# Designing a minibinder for uracil phosphoribosyltransferase

Target, uracil phosphoribosyltransferase: MAKVHVSDHPLIKHKVTILRDRDTDSLQFRNLIREITILLAYEATADLKLCPTKVQTPLAEAEGFELEESIGLVPILRAGLGMVNGIWELMPQAEVWHIGLYRDERTLKPVEYYNKLPIAPTVQVVLVLDPMLATGGSAVATIDILKRWGAQRIKYMGIIGAPEGVKHLAESHPDVDIYLAALDKHLTPEPQKPGDPPPGFIVPGLGDAGDRQFGTG

Starting minibinder: MIKVDVEGNFIDIVIEDEERGQIVVAEAYYDPEEDYIEFYILILRGRRASLYEFRYDNGEISRINEANPDIDEDDLREIVKRVVDIVKSQ

A model of the two together, with the target as the first chain:
């Protein structure tokens, strides 16, 4: 069973609350995505392997460490690019790969429309970045592609998830650890009457991350 | 090869240039009434990636943010113009 890590960090809790607020404007929203991602990446990278090294200070040789594992980032869809900014603040050398997926309007399933990954993985750890783990369909499809590519250590990082998406991802890829800033109650169901919201939205959530990230002019 | 996906005011673009070994991924919000675009551009060249944020407002293009800038400015300007043209043709 995949390990599901929901952050307890007070700053993440504080920032997620502001992120949810309907009055938070798009600039602040983008800044919060970046900031929350930085904090969550700190937690998600806590198990990276180190190798020893030595450096010269102005006074003496010092014992130290460098990362043994290199990092690749795979943002999913619109809002995932905003998370790349956050991680690059910490790890500007992290590689970024994009896999083209779209949602088939008939089947409602993700369809790969391009894949230009190198023949073999160039990194040891892959972070899949997706602010909203709703149904989990895009996350599962992306990780399927990465596993066929040969990626061995894959972690999923999201801002807000629903239990439905977490279950879907964890059952499909039990070897992938899931890191979330918050885990919400459920997804909206199929509408039963006029006025019901569309299905598949995280509740309480924050609305549509893509809409919130870009303001209306 | 160019792939474009449109959902409301949101436009996603992937431009693949195999001769240059380059992939451009753009994610844009377009308000045609205001002649206004906000967009990210991710540029992949081999193992190197650069991310930029731009705003287009009535003919004026401004750079809002950048991470790991590694693209020659003339190349970047050409890429940005191409993305804006594609967005506005939708």
């Amino acid at each position: 069973m995949a390990k599901v890590h929901v952050s307890d960090h007070p700053l993440i809790k504080h920032k997620v609350t502001i992120l949810r607020d309907r009055d938070t404007d798009s600039l602040q929203f983008r800044n919060l995505i970046r900031e929350i991602t930085i904090l969550l990446a700190y937690e998600a990278t806590a198990d990276l392997k180190l190798c020893p090294t030595k450096v010269q200070t102005p006074l003496a040789e010092a014992e130290g460490f460098e990362l043994e594992e290199s990092i690749g980032l795979v943002p999913i869809l619109r809002a995932g690019l905003g998370m790349v900014n956050g991680i690059w603040e910490l790890m500007p050398q992290a590689e970024v790969w994009h896999i083209g997926l779209y949602r088939d309007e008939r089947t409602l399933k993700p369809v790969e429309y391009y894949n230009k990954l190198p023949i073999a993985p160039t990194v040891q750890v892959v972070l899949v970045l997706d602010p909203m783990l709703a149904t989990g369909g895009s996350a599962v499809a992306t990780i399927d592609i990465l596993k066929r590519w040969g990626a061995q250590r894959i972690k999923y990082m999201g801002i807000i998830g629903a239990p439905e998406g977490v279950k879907h991802l964890a059952e499909s890829h039990p070897d992938v650890d899931i890191y979330l800033a918050a885990l919400d109650k459920h997804l909206t169901p199929e509408p039963q009457k006029p006025g019901d919201p569309p299905p598949g939205f995280i509740v309480p959530g924050l609305g549509d991350a893509g809409d919130r990230q870009f303001g209306t002019g | 090869m160019i792939k474009v996906d449109v959902e409301g005011n949101f436009i996603d673009i992937v431009i693949e240039d195999e001769e240059r070994g380059q992939i451009v991924v753009a994610e844009a919000y377009y308000d045609p009434e205001e002649d206004y675009i906000e967009f990210y551009i991710l540029i992949l060249r081999g193992r190197r990636a650069s991310l930029y944020e731009f705003r287009y407002d009535n003919g004026e293009i401004s750079r809002i943010n950048e991470a790991n800038p590694d693209i020659d400015e003339d190349d970047l300007r050409e890429i940005v113009k191409r993305v804006v043209d594609i967005v506005k043709s939708q």

All structures and binding outcomes here come from computation, not from experimental measurement.

## L42→F, A49→Y and L51→I

The binder's L42, A49 and L51 lie against target L81, V84, W88 and V96. What happens when they become F, Y and I?

Prediction: The variant is strongly deleterious, with no reliable bound structure, so the starting design remains the parent. The combined bulk may crowd this hydrophobic patch, but no single replacement can be blamed.

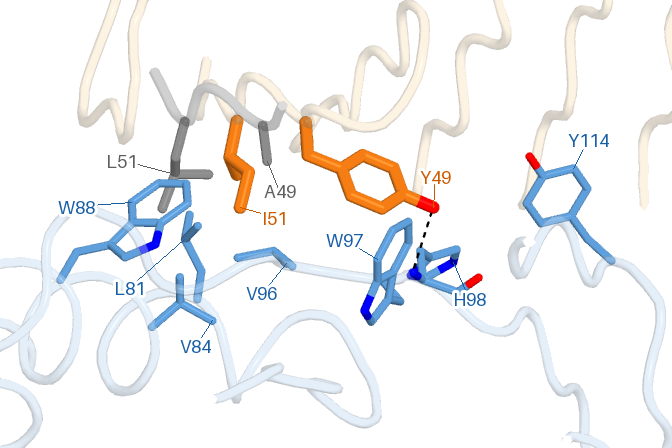
A49→Y and L51→I near target V84, W88 and V96, with old side chains gray, new ones orange and target residues blue. Dashes in these pictures mark polar contacts in a single prediction; only those that persist from model to model count as bonds in the text.

## R47→H and A49→F

Binder R47 forms a salt bridge with target E95 and a hydrogen bond to the T122 backbone, while A49 touches target W88 and V96. How do histidine and phenylalanine compare?

Prediction: The pair is neutral, and the parent stays. H47 still touches E95 but loses both polar links, while F49 adds target V84. Extra packing may offset the lost bonds.

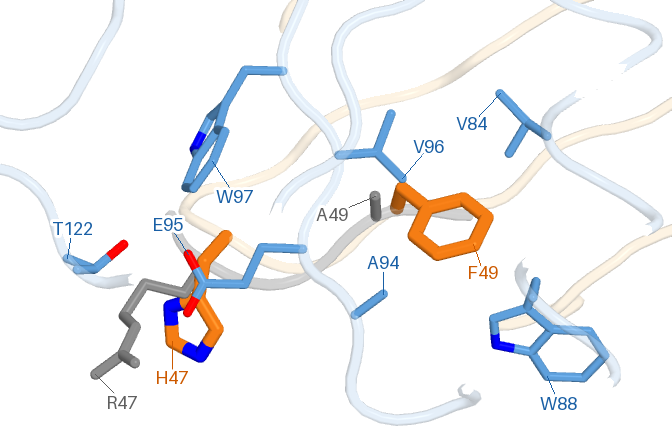
R47→H and A49→F beside target V84, W88, E95, V96 and T122.

## E7→L and L51→Y

Binder E7 pairs with target R78, and L51 rests on target V84 and W88. What do leucine at 7 and tyrosine at 51 do?

Prediction: The modelled interaction is about as strong as before, and neither is kept. L7 only grazes R78, and Y51 shifts to target L81 and N85. The salt bridge may be dispensable because binder D12 also pairs with R78.

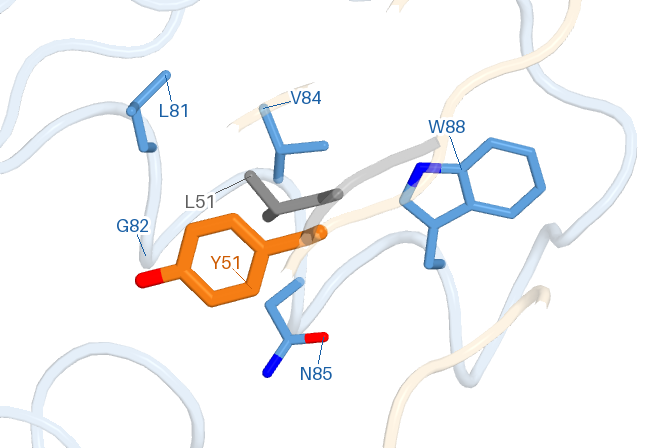
L51→Y among target L81, V84, N85 and W88.

## F10→M, E16→D and A49→L

Binder F10 covers target R78, G210 and D211, E16 pairs with target K116, and A49 meets target W88 and V96. How does the design fare with M, D and L there?

Prediction: The effect is severely deleterious, and the parent is unchanged. The variant has no dependable placement on the target, so there are no contacts to explain the result.

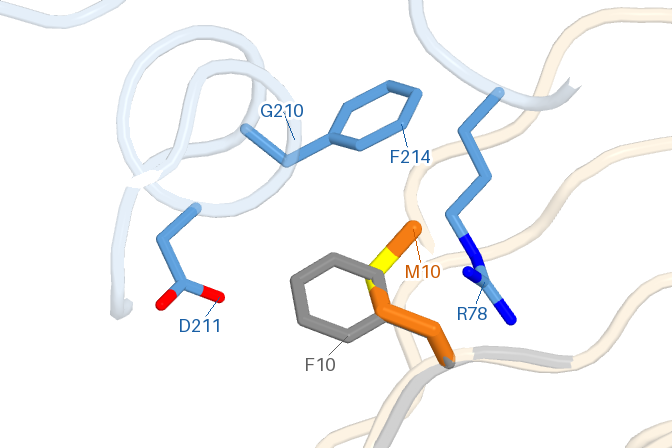
F10→M, overlaid on the parent's pose, near target R78, G210 and D211.

## D12→G and L44→V

Binder D12 makes a salt bridge with target R78, and L44 contacts target V96. What follows when both side chains shrink?

Prediction: The modelled interaction gets much weaker, with no well-defined complex, and the variant is dropped. Glycine removes a charge and may loosen the binder's strand, while valine has less reach than leucine. Either could contribute.

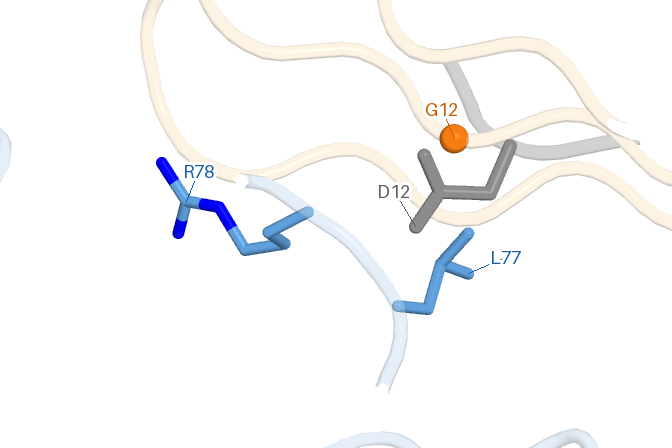
D12→G next to target L77 and R78.

## K3→Y and Y40→F

Binder K3 lies along target Y113, and Y40 sits against target L81 and F214. What comes of tyrosine at 3 and phenylalanine at 40?

Prediction: The pair is beneficial and becomes the parent. Y3 keeps the Y113 contact, and F40 adds target R30 and G82. Shedding the hydroxyl may let ring 40 settle into a largely nonpolar site, and Y3 offers a broad aromatic face, but their contributions cannot be separated.

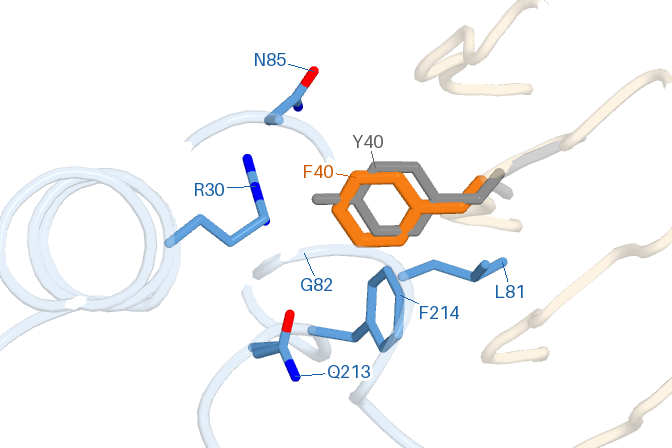
Y40→F among target R30, L81, G82 and F214.

## Y29→F and E53→A

Binder Y29 touches target F214, and E53 forms a salt bridge with target R30. What is the effect of trimming them to phenylalanine and alanine?

Prediction: The modelled interaction gets weaker, so the parent stands. F29 keeps F214 and adds target T216, but A53 has no lasting contact. Taking away R30's acidic partner is a plausible cause.

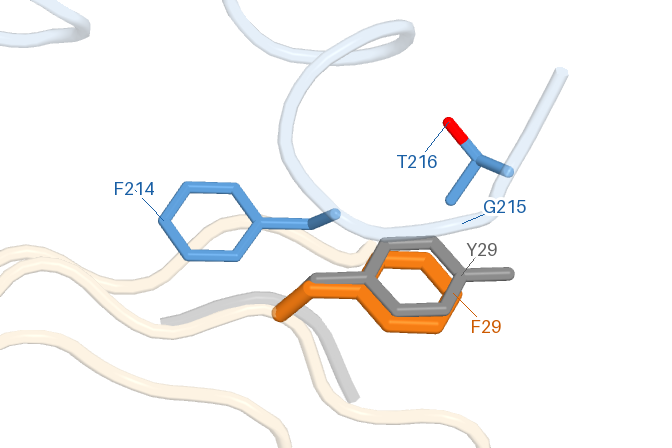
Y29→F beside target F214, G215 and T216.

## V25→E, I64→L and N68→S

Binder V25 nestles against target L77 and H98, I64 brushes target R30, and N68 meets target W88. What if they become E, L and S?

Prediction: The set is highly deleterious, leaving no credible docked structure, and is discarded. Burying a charge beside L77 could be costly, though V25→E is not tested alone.

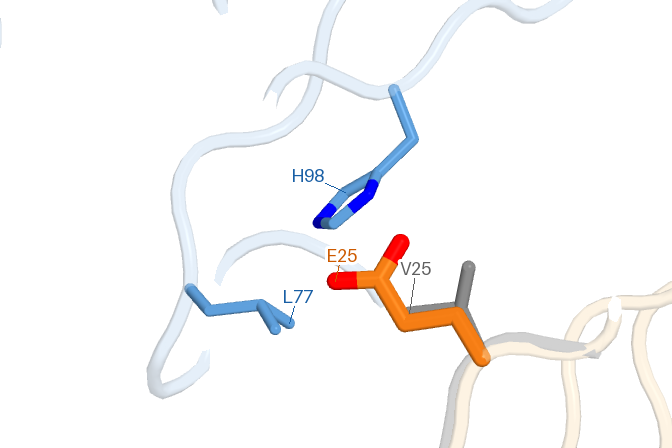
V25→E, overlaid on the parent's pose, near target L77 and H98.

## I23→L and F39→M

Binder I23 contacts target Y114 and K116, while F39 hardly reaches target F214. How do leucine and methionine perform?

Prediction: The modelled interaction gets stronger, and both are carried forward. L23 now touches target H98 and Y114, while M39 stays marginal. Elsewhere, binder V14 moves from Y114 to H98, and binder E27 gains a hydrogen bond to target Q213. Leucine's different branching may help the sheet seat itself, though M39 could also act indirectly.

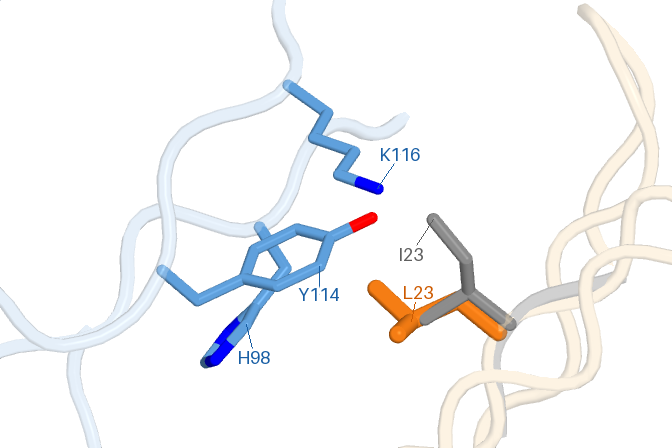
I23→L near target H98, Y114 and K116.

## E27→M, L44→F and L51→M

Binder E27 hydrogen-bonds to target Q213 and the A79 backbone. L44 touches target V96 and W97, and L51 touches target L81 and W88. What do M, F and M bring?

Prediction: The variant is strongly deleterious and is set aside. F44 adds target H98 and M51 adds target V84 and N85, but M27 makes no hydrogen bonds. Wider packing apparently cannot make up for losing a polar group at 27, although the other replacements may also hurt.

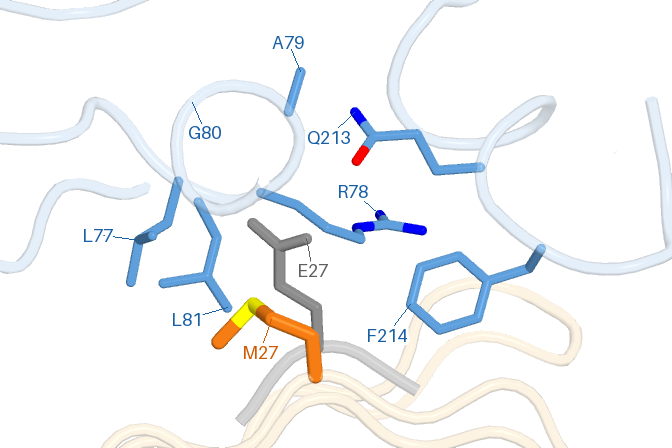
E27→M beside target L77, R78, A79, L81 and Q213.

## F10→N, Y36→F and N68→K

Binder F10 lies over target R78, D211, F214 and T216, and Y36 has no stable contact. N68 touches target W88 and bonds to the P92 backbone. What happens with N, F and K?

Prediction: The trio is beneficial and becomes the parent. N10 keeps R78 and hydrogen-bonds to D211, K68 adds packing against P92, and F36 skims target G215. Binder D5 also pairs with R78, and binder E27 gains a bond to the target's G80 backbone. A small amide may suit these charged surroundings better than a ring, but the credit belongs to the set.

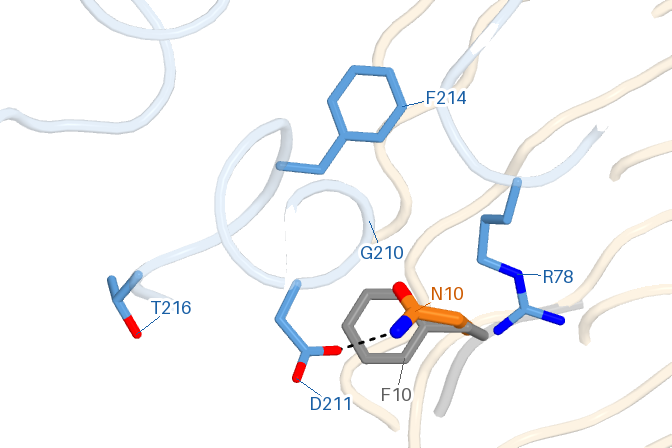
F10→N near target R78, G210 and D211.

## L23→Y, E27→M and A49→R

Binder L23 contacts target H98 and Y114, E27 bonds to target Q213 and the backbone of A79 to L81, and A49 faces target W88 and V96. How do Y, M and R fare?

Prediction: The modelled interaction gets far weaker, with no trustworthy pose, and the parent is retained. Methionine again removes the polar group at 27, and arginine brings charge to a hydrophobic patch, so several causes are possible.

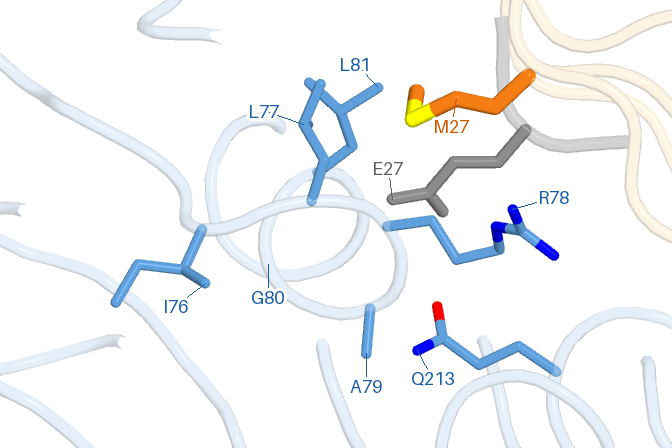
E27→M by the target's L77 to L81 segment and Q213.

## E16→I and Y29→L

Binder E16 touches target Y114 and pairs with K116, while Y29 rests on target F214 and G215. What results from two aliphatic replacements?

Prediction: They are deleterious and are not kept. I16 retains only Y114, and L29 holds F214 while trading G215 for target D211 and T216. The lost salt bridge may matter, as may the lost tyrosine.

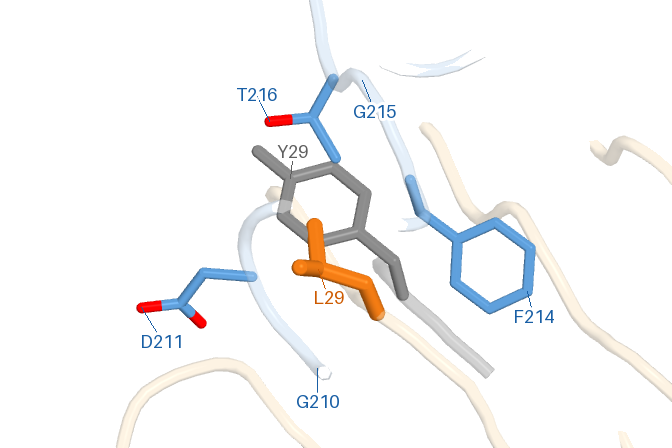
Y29→L among target D211, F214, G215 and T216.

## F36→L and L42→S

Binder F36 only skims target G215, and L42 sits against target L81 and V96. What changes with leucine at 36 and serine at 42?

Prediction: The modelled interaction gets weaker, and the parent remains. L36 makes no persistent contact. S42 keeps L81 and hydrogen-bonds to target H98 but loses V96. That bond probably does not repay the lost nonpolar surface.

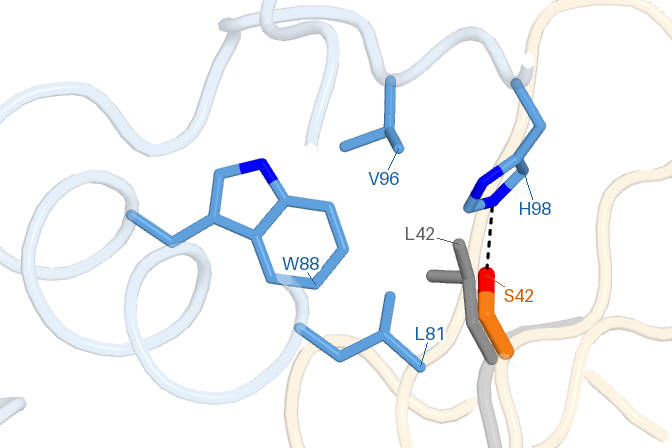
L42→S near target L81, V96 and H98.

## Y3→F, L42→M and E53→W

Binder Y3 contacts target Y102 and Y113, L42 contacts target L81 and V96, and E53 pairs with target R30. What do F, M and W do here?

Prediction: The combination is markedly deleterious and is dropped. F3 and M42 keep their partners, while W53 touches R30 without a salt bridge. Binder E27 also loses backbone bonds to the target. As with E53→A, the missing acid is a suspect, and tryptophan's bulk may disturb the fit.

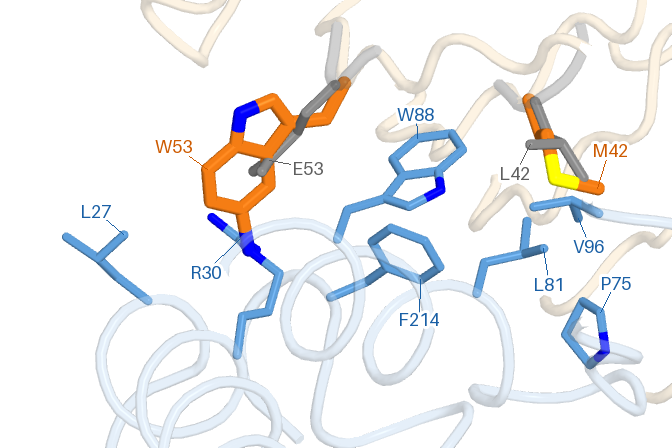
L42→M and E53→W with target R30, L81 and V96.

## M1→L and E27→D

Binder M1 touches target Y114, and E27 bonds to target Q213 and the backbone of A79 to L81. What is the result of leucine at 1 and the shorter acid at 27?

Prediction: The pair is neutral, so the parent is unchanged. L1 keeps Y114. D27 retains target R78 and the Q213 bond but loses the backbone bonds. Set beside the methionine variants, this suggests that the carboxylate matters more than its full set of bonds.

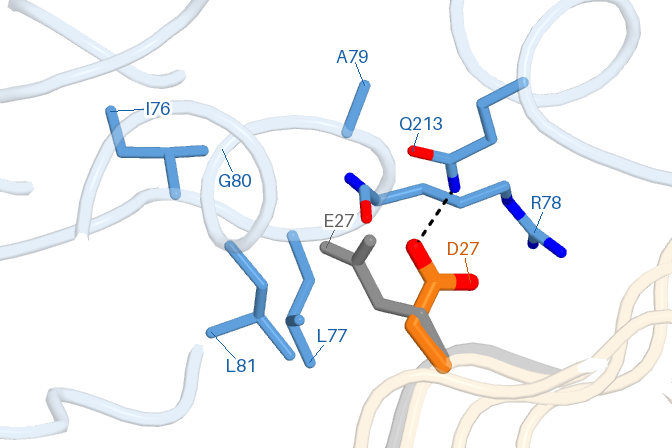
E27→D near target R78, A79, G80, L81 and Q213.

## E16→R, E18→Q and L44→D

Binder E16 and E18 both pair with target K116, and L44 lies on target V96 and W97. How does the design respond to R, Q and D?

Prediction: The modelled interaction gets much weaker, and none is adopted. R16 touches only target Y114, Q18 loses steady contact, and D44 scarcely reaches V96 or K116. Losing both salt bridges and a hydrophobic contact likely adds up.

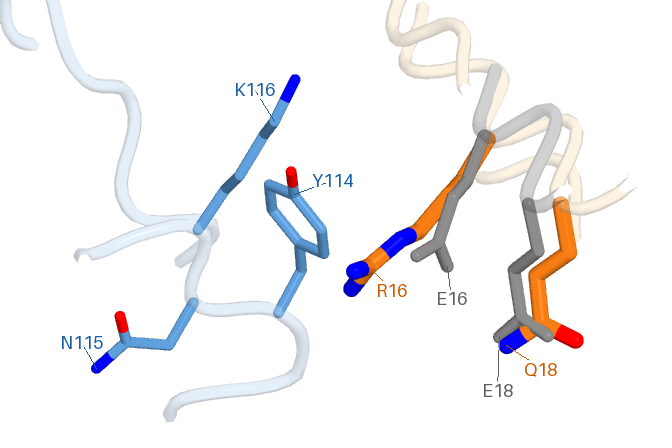
E16→R and E18→Q beside target Y114 and K116.

## Y3→T, E38→I and L51→Y

Binder Y3 meets target Y102 and Y113, E38 touches target F214 and bonds to the G215 backbone, and L51 touches target W88. What about T, I and Y?

Prediction: The variant is strongly deleterious, and the parent stays. T3 loses Y102, I38 loses the hydrogen bond, and Y51 adds target N85. Because L51→Y appeared in a neutral variant earlier, positions 3 and 38 are the likelier causes.

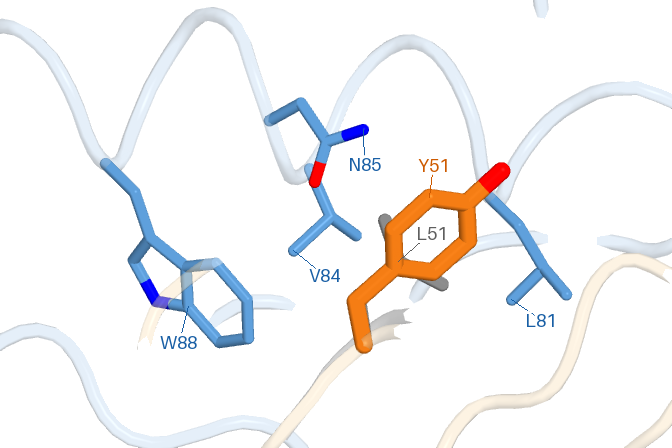
L51→Y beside target N85 and W88.

## What this target wants

The best design carries K3→Y, F10→N, I23→L, Y36→F, F39→M, Y40→F and N68→K. It has a confidently modelled interface and is predicted to bind far better than the start.

Final sequence: MIYVDVEGNNIDIVIEDEERGQLVVAEAYYDPEEDFIEMFILILRGRRASLYEFRYDNGEISRINEAKPDIDEDDLREIVKRVVDIVKSQ

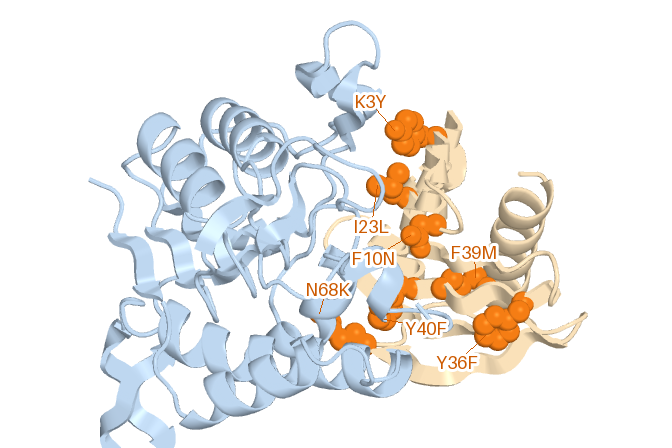
The final complex, with the target pale blue, the binder pale orange and side chains that differ from the start as orange spheres.

The predictions favor a hydrophobic center on the binder's sheet: V25 against target L77, F40 against L81 and F214, and L42 and L44 against V96. They also favor binder Y3 against target Y102 and Y113, L23 against H98 and Y114, and K68 against W88 and P92.

Around these, they favor binder acids facing the target's basic residues: D12 at R78, E16 and E18 at K116, and E53 at R30. Position 27 appears to need an acid near target Q213, while binder N10 and E38 supply hydrogen bonds to target D211 and G215.

Since replacements always come in groups, each preference is an inference. The predictions argue against removing those acids, putting charged or small polar side chains at binder positions 25, 42 and 44, and trading polar partners for extra packing at positions 27 and 53.